Designing a minibinder against acyl carrier protein

A phenylalanine stands out from one helix of the target, an acyl carrier protein from the Terrabacteria group, with aliphatic side chains and acidic residues around it. The minibinder faces this surface with its first and third helices. Every structure here is computed, and every statement about binding is inferred from those models rather than measured.

Target sequence: MTPDNAPQTSCMDEARRLLAAAMDAPDLAWQIDETKDFLDAGVNSGEIIRLLFECEKHLGVEIDDAEMSSITSLKELAALLHRYKTGSGHVV

Starting binder: SLEKQAKIFERLLNIYYKKYPSPELKKLQDEKLKIVKEEAKKGPPKEATEAASKNLDEVLDFIKKNN

Here is the predicted structure of the unmutated complex.
Amino acid sequence: MTPDNAPQTSCMDEARRLLAAAMDAPDLAWQIDETKDFLDAGVNSGEIIRLLFECEKHLGVEIDDAEMSSITSLKELAALLHRYKTGSGHVV
Amino acid sequence: SLEKQAKIFERLLNIYYKKYPSPELKKLQDEKLKIVKEEAKKGPPKEATEAASKNLDEVLDFIKKNN
């Protein structure tokens, strides 16, 4: 039994949990459209900085510049988390 | 971790500069980056975190007003 066929659902929940941990109003992390740019969705600048810090803390590695620039929505964050989860420690 | 927050701030500035390049934005970003890096070295953590958030807000406000 290898339940790895729902990567976006589990990684999306993980992405929303990280965003919620970064936001002053965590409930908004569960309401934001996954394709919406964070700034357009009302995530403020301090929350974005905290989100990125929480992501690197969660992953245990430093995200490179190209990947960091891609984290502009929950969809992109979930995709990044999926790569790290399935790659099981991308080699630095 | 305060140094990591300053680095994240710098990377965000680079992302926004690529989207909205201008000499005025570059000058603003350079000034704000210096402030955030200095506060990250000094601590305390509360002031350093507030500095990063405040200065990112100012950069984003400038972008909003000019784009």

Each mutant is made from the running best and compared with it, beginning with the starting binder.

1. Q: Binder Leu12, in helix 1, rests against target Ile48, Ile49 and Leu52. Does L12F damage the interface? A: Yes, binding is predicted to suffer. The mutant has no reliable placement on the target, possibly because a rigid aromatic ring is too bulky for this aliphatic patch. Leu12 stays.

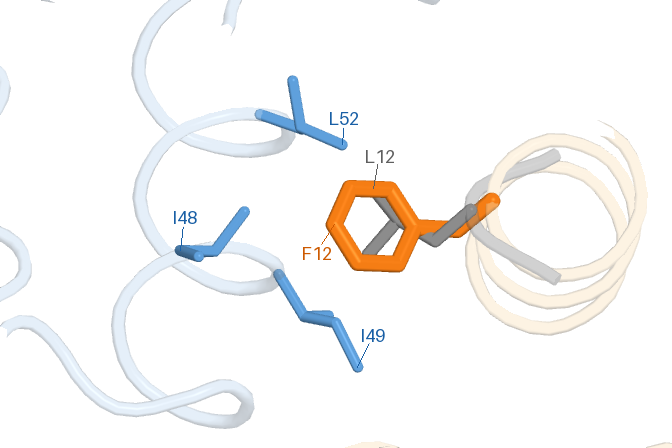
L12F beside target Ile48, Ile49 and Leu52, with the old side chain in gray, the new one in orange and target residues in blue. The close-ups each come from a single predicted structure, whose polar contacts are dashed; the text counts only contacts that most of the models share.

2. Q: Binder Asp57, in helix 3, hydrogen-bonds to target Ser45. Would you expect D57G to loosen the binder's hold? A: No, the modelled hold is about the same. Gly57 bonds to Ser45 through its backbone, which suggests that the carboxylate is dispensable. The swap is not carried forward.

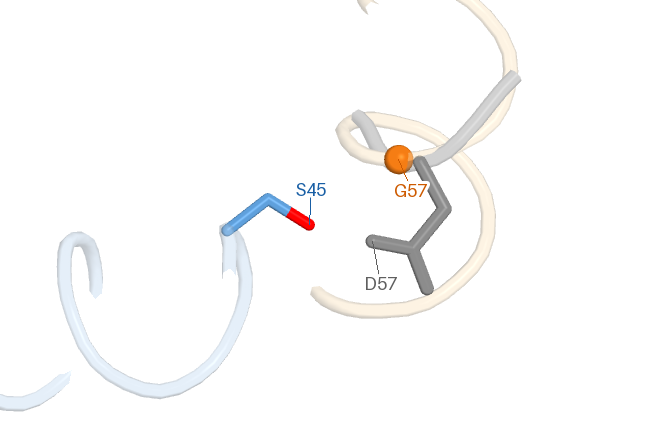
D57G beside target Ser45.

3. Q: The backbone of binder Ser53, in helix 3, hydrogen-bonds to target Ser45. Does S53Q weaken or strengthen the grip? A: Neither, the predicted grip is essentially unchanged. Gln53 lies against target Gly46 instead, so one modest contact may be replacing another. The running best keeps its serine.

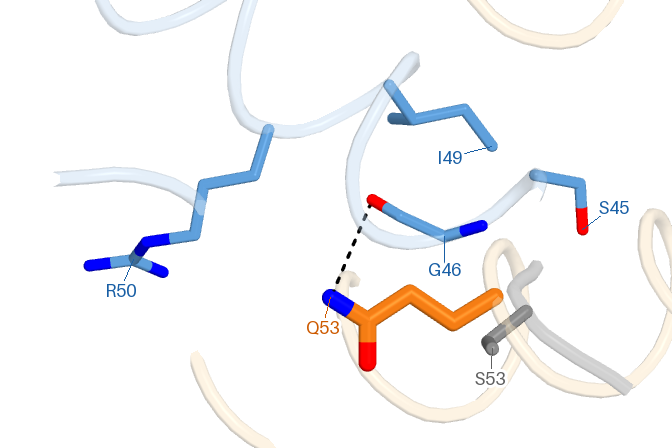
S53Q with target Ser45, Gly46, Ile49 and Arg50.

4. Q: Does binding get worse or better with S53A, which trims the same binder serine whose backbone bonds to target Ser45? A: Most likely neither, according to the prediction. Ala53 only grazes target Ser45, Gly46 and Ile49, so the serine hydroxyl seems to add little in this design. The swap is set aside.

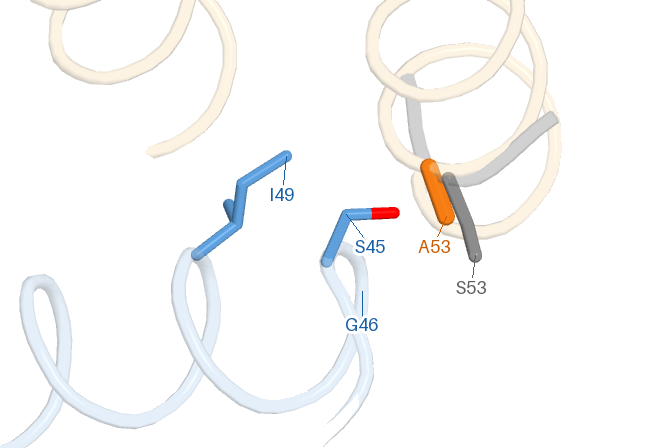
S53A with target Ser45, Gly46 and Ile49.

5. Q: Binder Leu56, in helix 3, sits against target Ser45 and Ile49. Briefly, what does L56K do to binding? A: It impairs predicted binding. No dependable bound arrangement emerges, probably because a charged amine is costly to bury against the nonpolar Ile49. Leu56 stays.

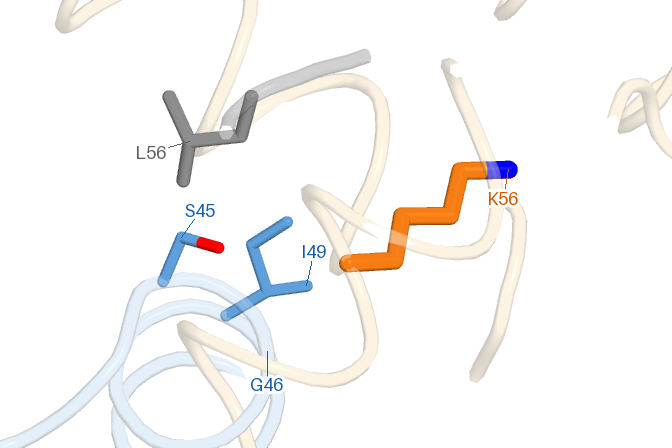
L56K laid onto the earlier design's pose, near target Ser45, Gly46 and Ile49.

6. Q: S53D puts an acid at binder Ser53, the backbone partner of target Ser45. Would one anticipate this mutant binding less well than the running best? A: Yes, weaker binding is anticipated. The model cannot place it with confidence. Since glutamine and alanine are both tolerated, charge is a likelier cause than size, perhaps through repulsion from nearby target Glu47. The swap is dropped.

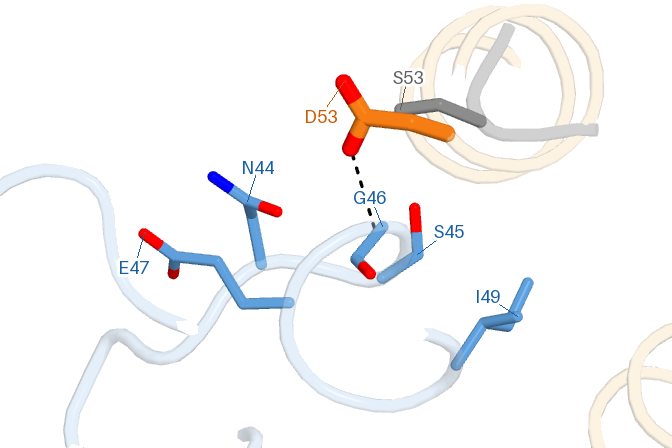
S53D with target Asn44, Ser45, Gly46, Glu47 and Ile49.

7. Q: D57Q replaces binder Asp57, hydrogen-bonded to target Ser45, with a longer, neutral amide. Does it damage the interface? A: No, binding is expected to hold. Gln57 also bonds to Ser45. Together with the glycine result, this suggests that several kinds of residue can supply the link. The running best is unchanged.

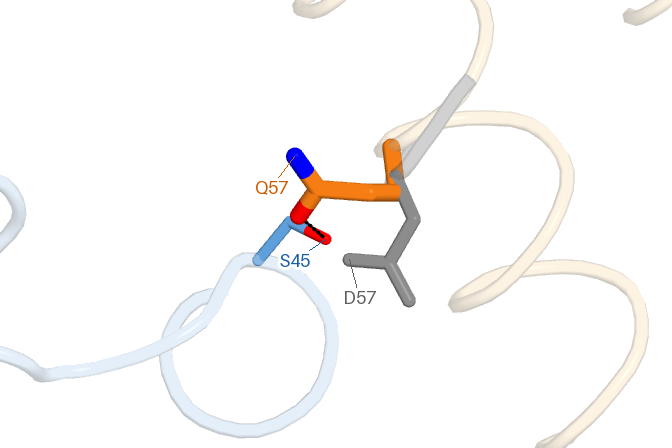
D57Q beside target Ser45.

8. Q: Binder Arg11, in helix 1, forms salt bridges with target Glu56 and Asp65, bonds to the backbone of Ile63 and leans on Asp65 and Met68. Binder Asp57 bonds to target Ser45. Would you expect R11Y + D57Y to loosen the hold? A: Yes, the computed hold loosens, and the mutant's position becomes uncertain. Tyrosine cannot form arginine's salt bridges, and position 57 tolerates other swaps, so R11Y is the natural suspect, but neither swap is tested alone. Both are discarded.

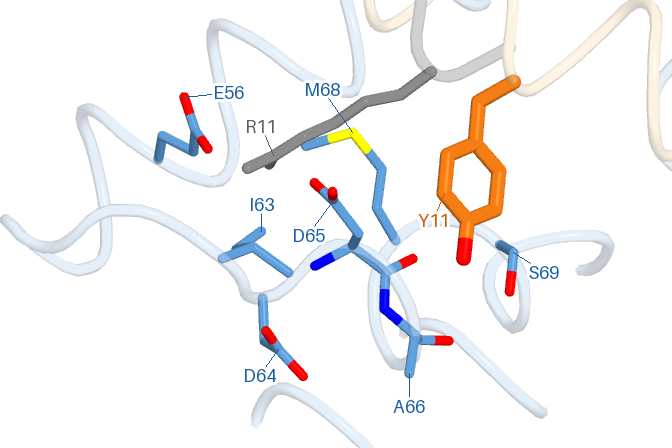
R11Y with target Glu56, Ile63, Asp65 and Met68 among the residues drawn.

9. Q: Binder Leu60, in helix 3, touches target Ser45. Does L60R weaken or strengthen the grip? A: It strengthens the predicted grip. Arg60 lies along target Leu39 and hydrogen-bonds to Ser45, plausibly because its long carbon stem and polar tip suit this mixed surface. Elsewhere, binder Lys4 gains contact with target Phe53, binder Phe9 with target Ile49, and binder Leu12 with target Met68, while binder Ser53 loses its backbone bond to Ser45. This mutant becomes the running best.

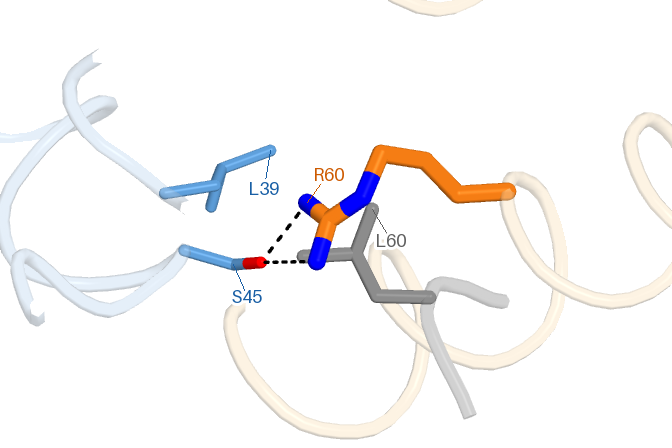
L60R with target Leu39 and Ser45.

10. Q: Binder Ser53 now touches target Ser45 and bonds to the backbone of Gly46, while binder Arg60 engages target Leu39 and Ser45. Does binding get worse or better with S53N + R60L? A: Far worse, by prediction. No trustworthy complex forms in the model. Undoing the helpful arginine probably accounts for some of the loss, and asparagine may fit poorly beside Gly46, but their shares cannot be separated. Neither swap is kept.

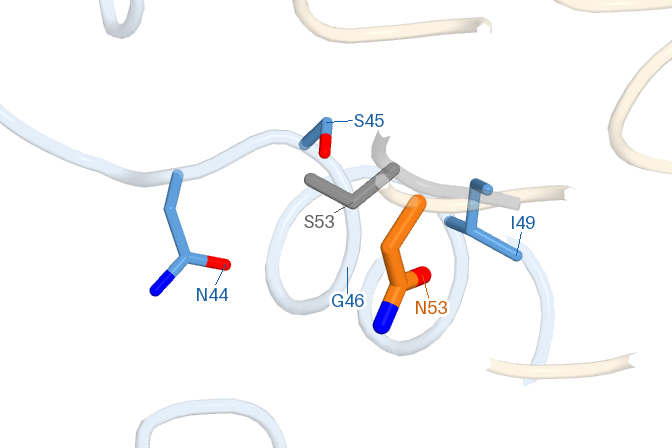
S53N with target Asn44, Ser45, Gly46 and Ile49.

11. Q: R60E reverses the charge of binder Arg60, which rests on target Leu39 and bonds to Ser45. Briefly, what happens to binding? A: It is impaired in the model. Glu60 makes only glancing contact with those residues, and the hydrogen bond is gone. A shorter, negative side chain may be a poor match for this acidic target. Arg60 stays.

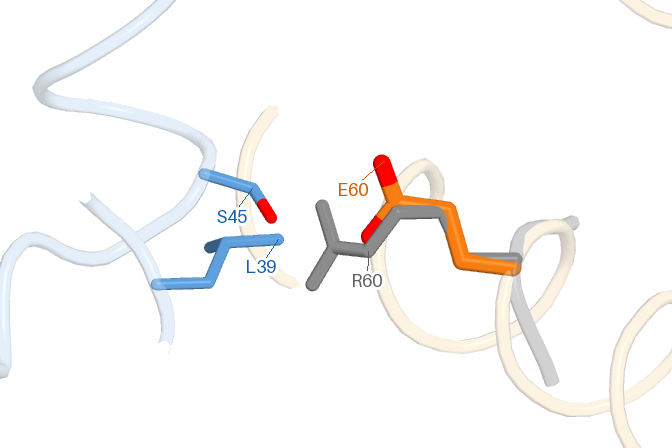
R60E with target Leu39 and Ser45.

12. Q: Binder Pro44 lies in a loop and has no lasting contact with the target. Does P44L damage the interface? A: No, it is predicted to benefit binding greatly. Leu44 has no lasting contact either, although binder Thr49 now meets target Gly46. The contacts hardly explain so large a gain, but removing proline's backbone constraint may let helix 3 settle differently. This mutant becomes the running best.

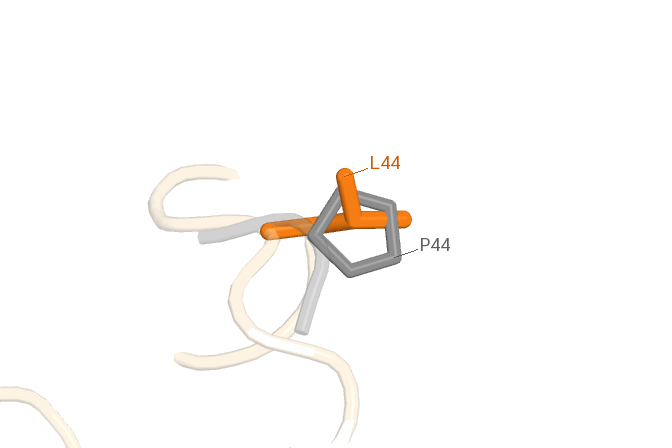
P44L, with no target residue close enough to be drawn.

13. Q: Binder Ile15, in helix 1, presses against target Asp65 and Ser69. Would you expect I15E to loosen the hold? A: Yes, the predicted hold loosens sharply. The mutant finds no convincing position on the target. Glutamate probably repels Asp65 and may also disturb that residue's salt bridge with binder Arg11. Ile15 stays.

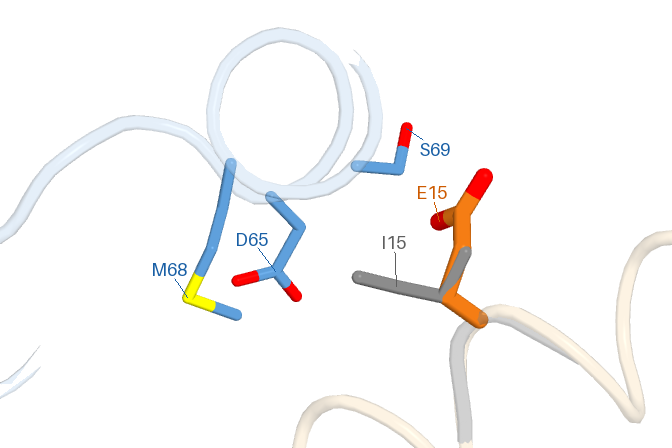
I15E laid onto the earlier design's pose, near target Asp65, Met68 and Ser69.

14. Q: Binder Phe9, in helix 1, lies against target Ile49. Does F9L weaken or strengthen the grip? A: It greatly weakens the modelled grip, leaving no well-defined complex. Leucine is also hydrophobic, so the ring's size or shape seems to matter, either for reaching Ile49 or for bracing the binder's own helices. Phe9 stays.

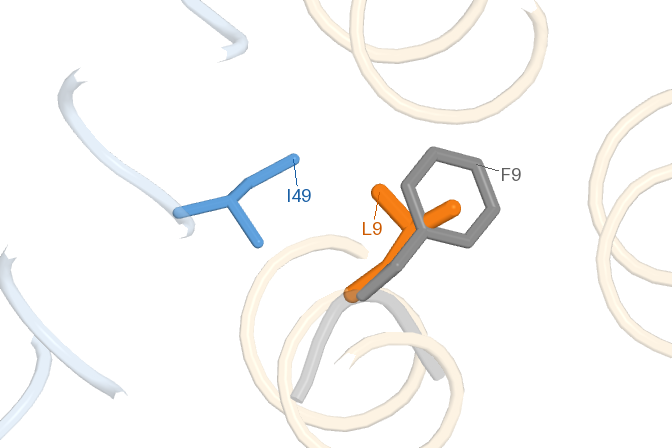
F9L beside target Ile49.

15. Q: Binder Leu12 now contacts target Leu52 and Met68, while binder Ala48, in helix 3, has no regular partner on the target. Does binding get worse or better with L12I + A48F? A: Better, the prediction says. Ile12 only brushes target Ile49, Leu52 and Met68, and Phe48 makes no consistent contact. The contacts do not explain the gain, and neither swap can be credited alone. Both pass into the running best.

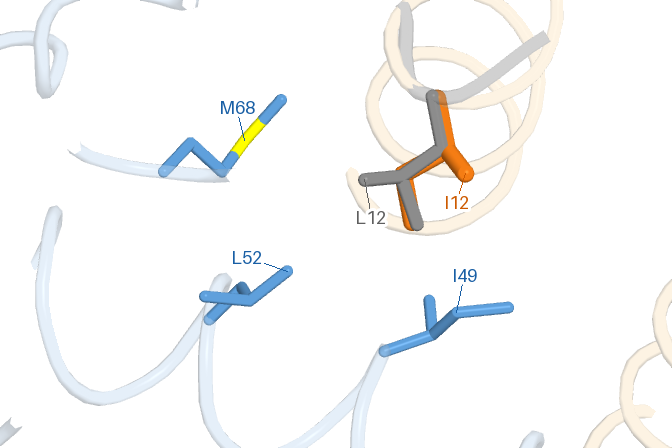
L12I with target Ile49, Leu52 and Met68.

16. Q: Binder Ile12 skims target Ile49, Leu52 and Met68. Binder Tyr16, in helix 1, touches target Leu39 in the starting design but has no stable contact now. Would one anticipate I12L + Y16L binding less well than the running best? A: No, comparable binding is anticipated. Leu12 sits more closely against the same residues, and Leu16 makes no stable contact. Position 12 seems to accept either isomer, although the two swaps could offset each other. Neither is carried forward.

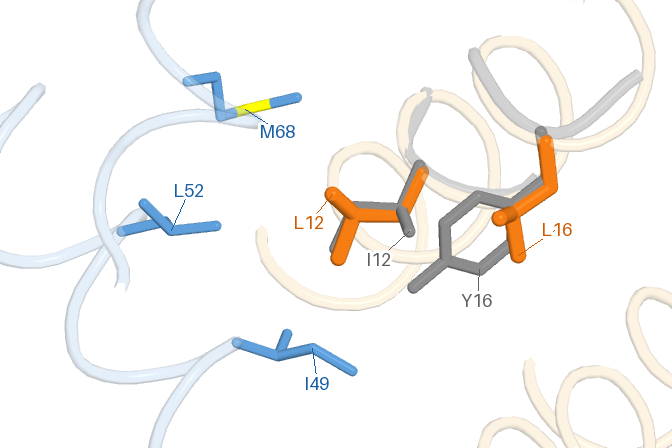
I12L + Y16L with target Ile49, Leu52 and Met68.

17. Q: Binder Lys4, in helix 1, rests on target Phe53. Briefly, what does K4I do to binding? A: It has essentially no predicted effect. Ile4 rests on the same ring, suggesting that the contact depends on hydrocarbon surface more than on charge. Lys4 stays.

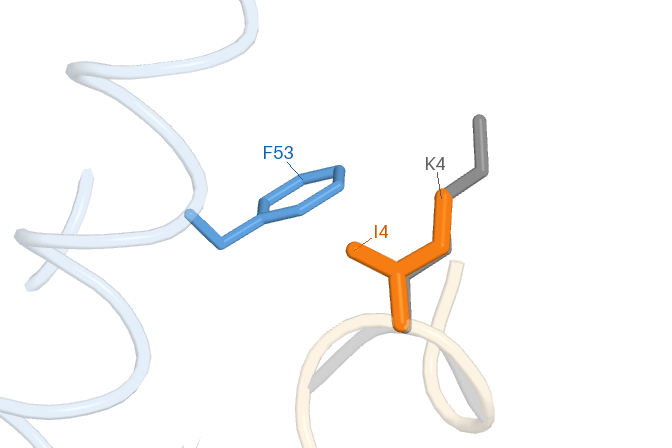
K4I beside target Phe53.

The best design overall is mutant 15, which carries L12I + P44L + A48F + L60R. Its interface is modelled with confidence, and it is predicted to bind far better than the starting binder.

Final binder: SLEKQAKIFERILNIYYKKYPSPELKKLQDEKLKIVKEEAKKGLPKEFTEAASKNLDEVRDFIKKNN

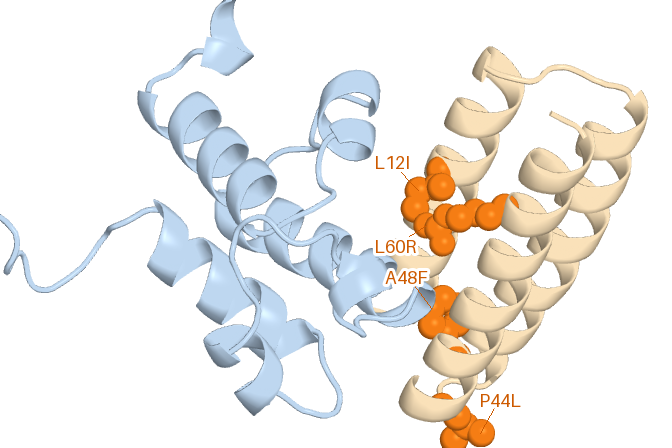
The whole final complex, with the target in pale blue, the binder in pale orange and the side chains that differ from the start as orange spheres.

On binder helix 1, the predictions favor a hydrophobic face with an arginine beside it. Binder Ile8 covers target Ile49, Leu52 and Phe53, and binder Gln5 meets target Arg50 and Phe53, although neither position is varied here. Position 9 favors phenylalanine over leucine against target Ile49, position 12 takes leucine or isoleucine, and position 4 accepts lysine or isoleucine. Binder Arg11 bridges target Glu56 and Asp65, with the uncharged binder Ile15 alongside.

On helix 3, the predictions favor leucine at position 56 against target Ile49, and hydrogen bonds around target Ser45 and Gly46 from binder Ser53, Asp57 and Arg60. Arginine is the best residue tried at 60, whereas in the starting design 53 accepts alanine or glutamine and 57 accepts glycine or glutamine. Positions without direct contact also deserve attention, as leucine at loop position 44 shows. The models argue against acids at binder positions 15, 53 and 60, lysine at 56, phenylalanine at 12, and the paired swaps R11Y + D57Y and S53N + R60L.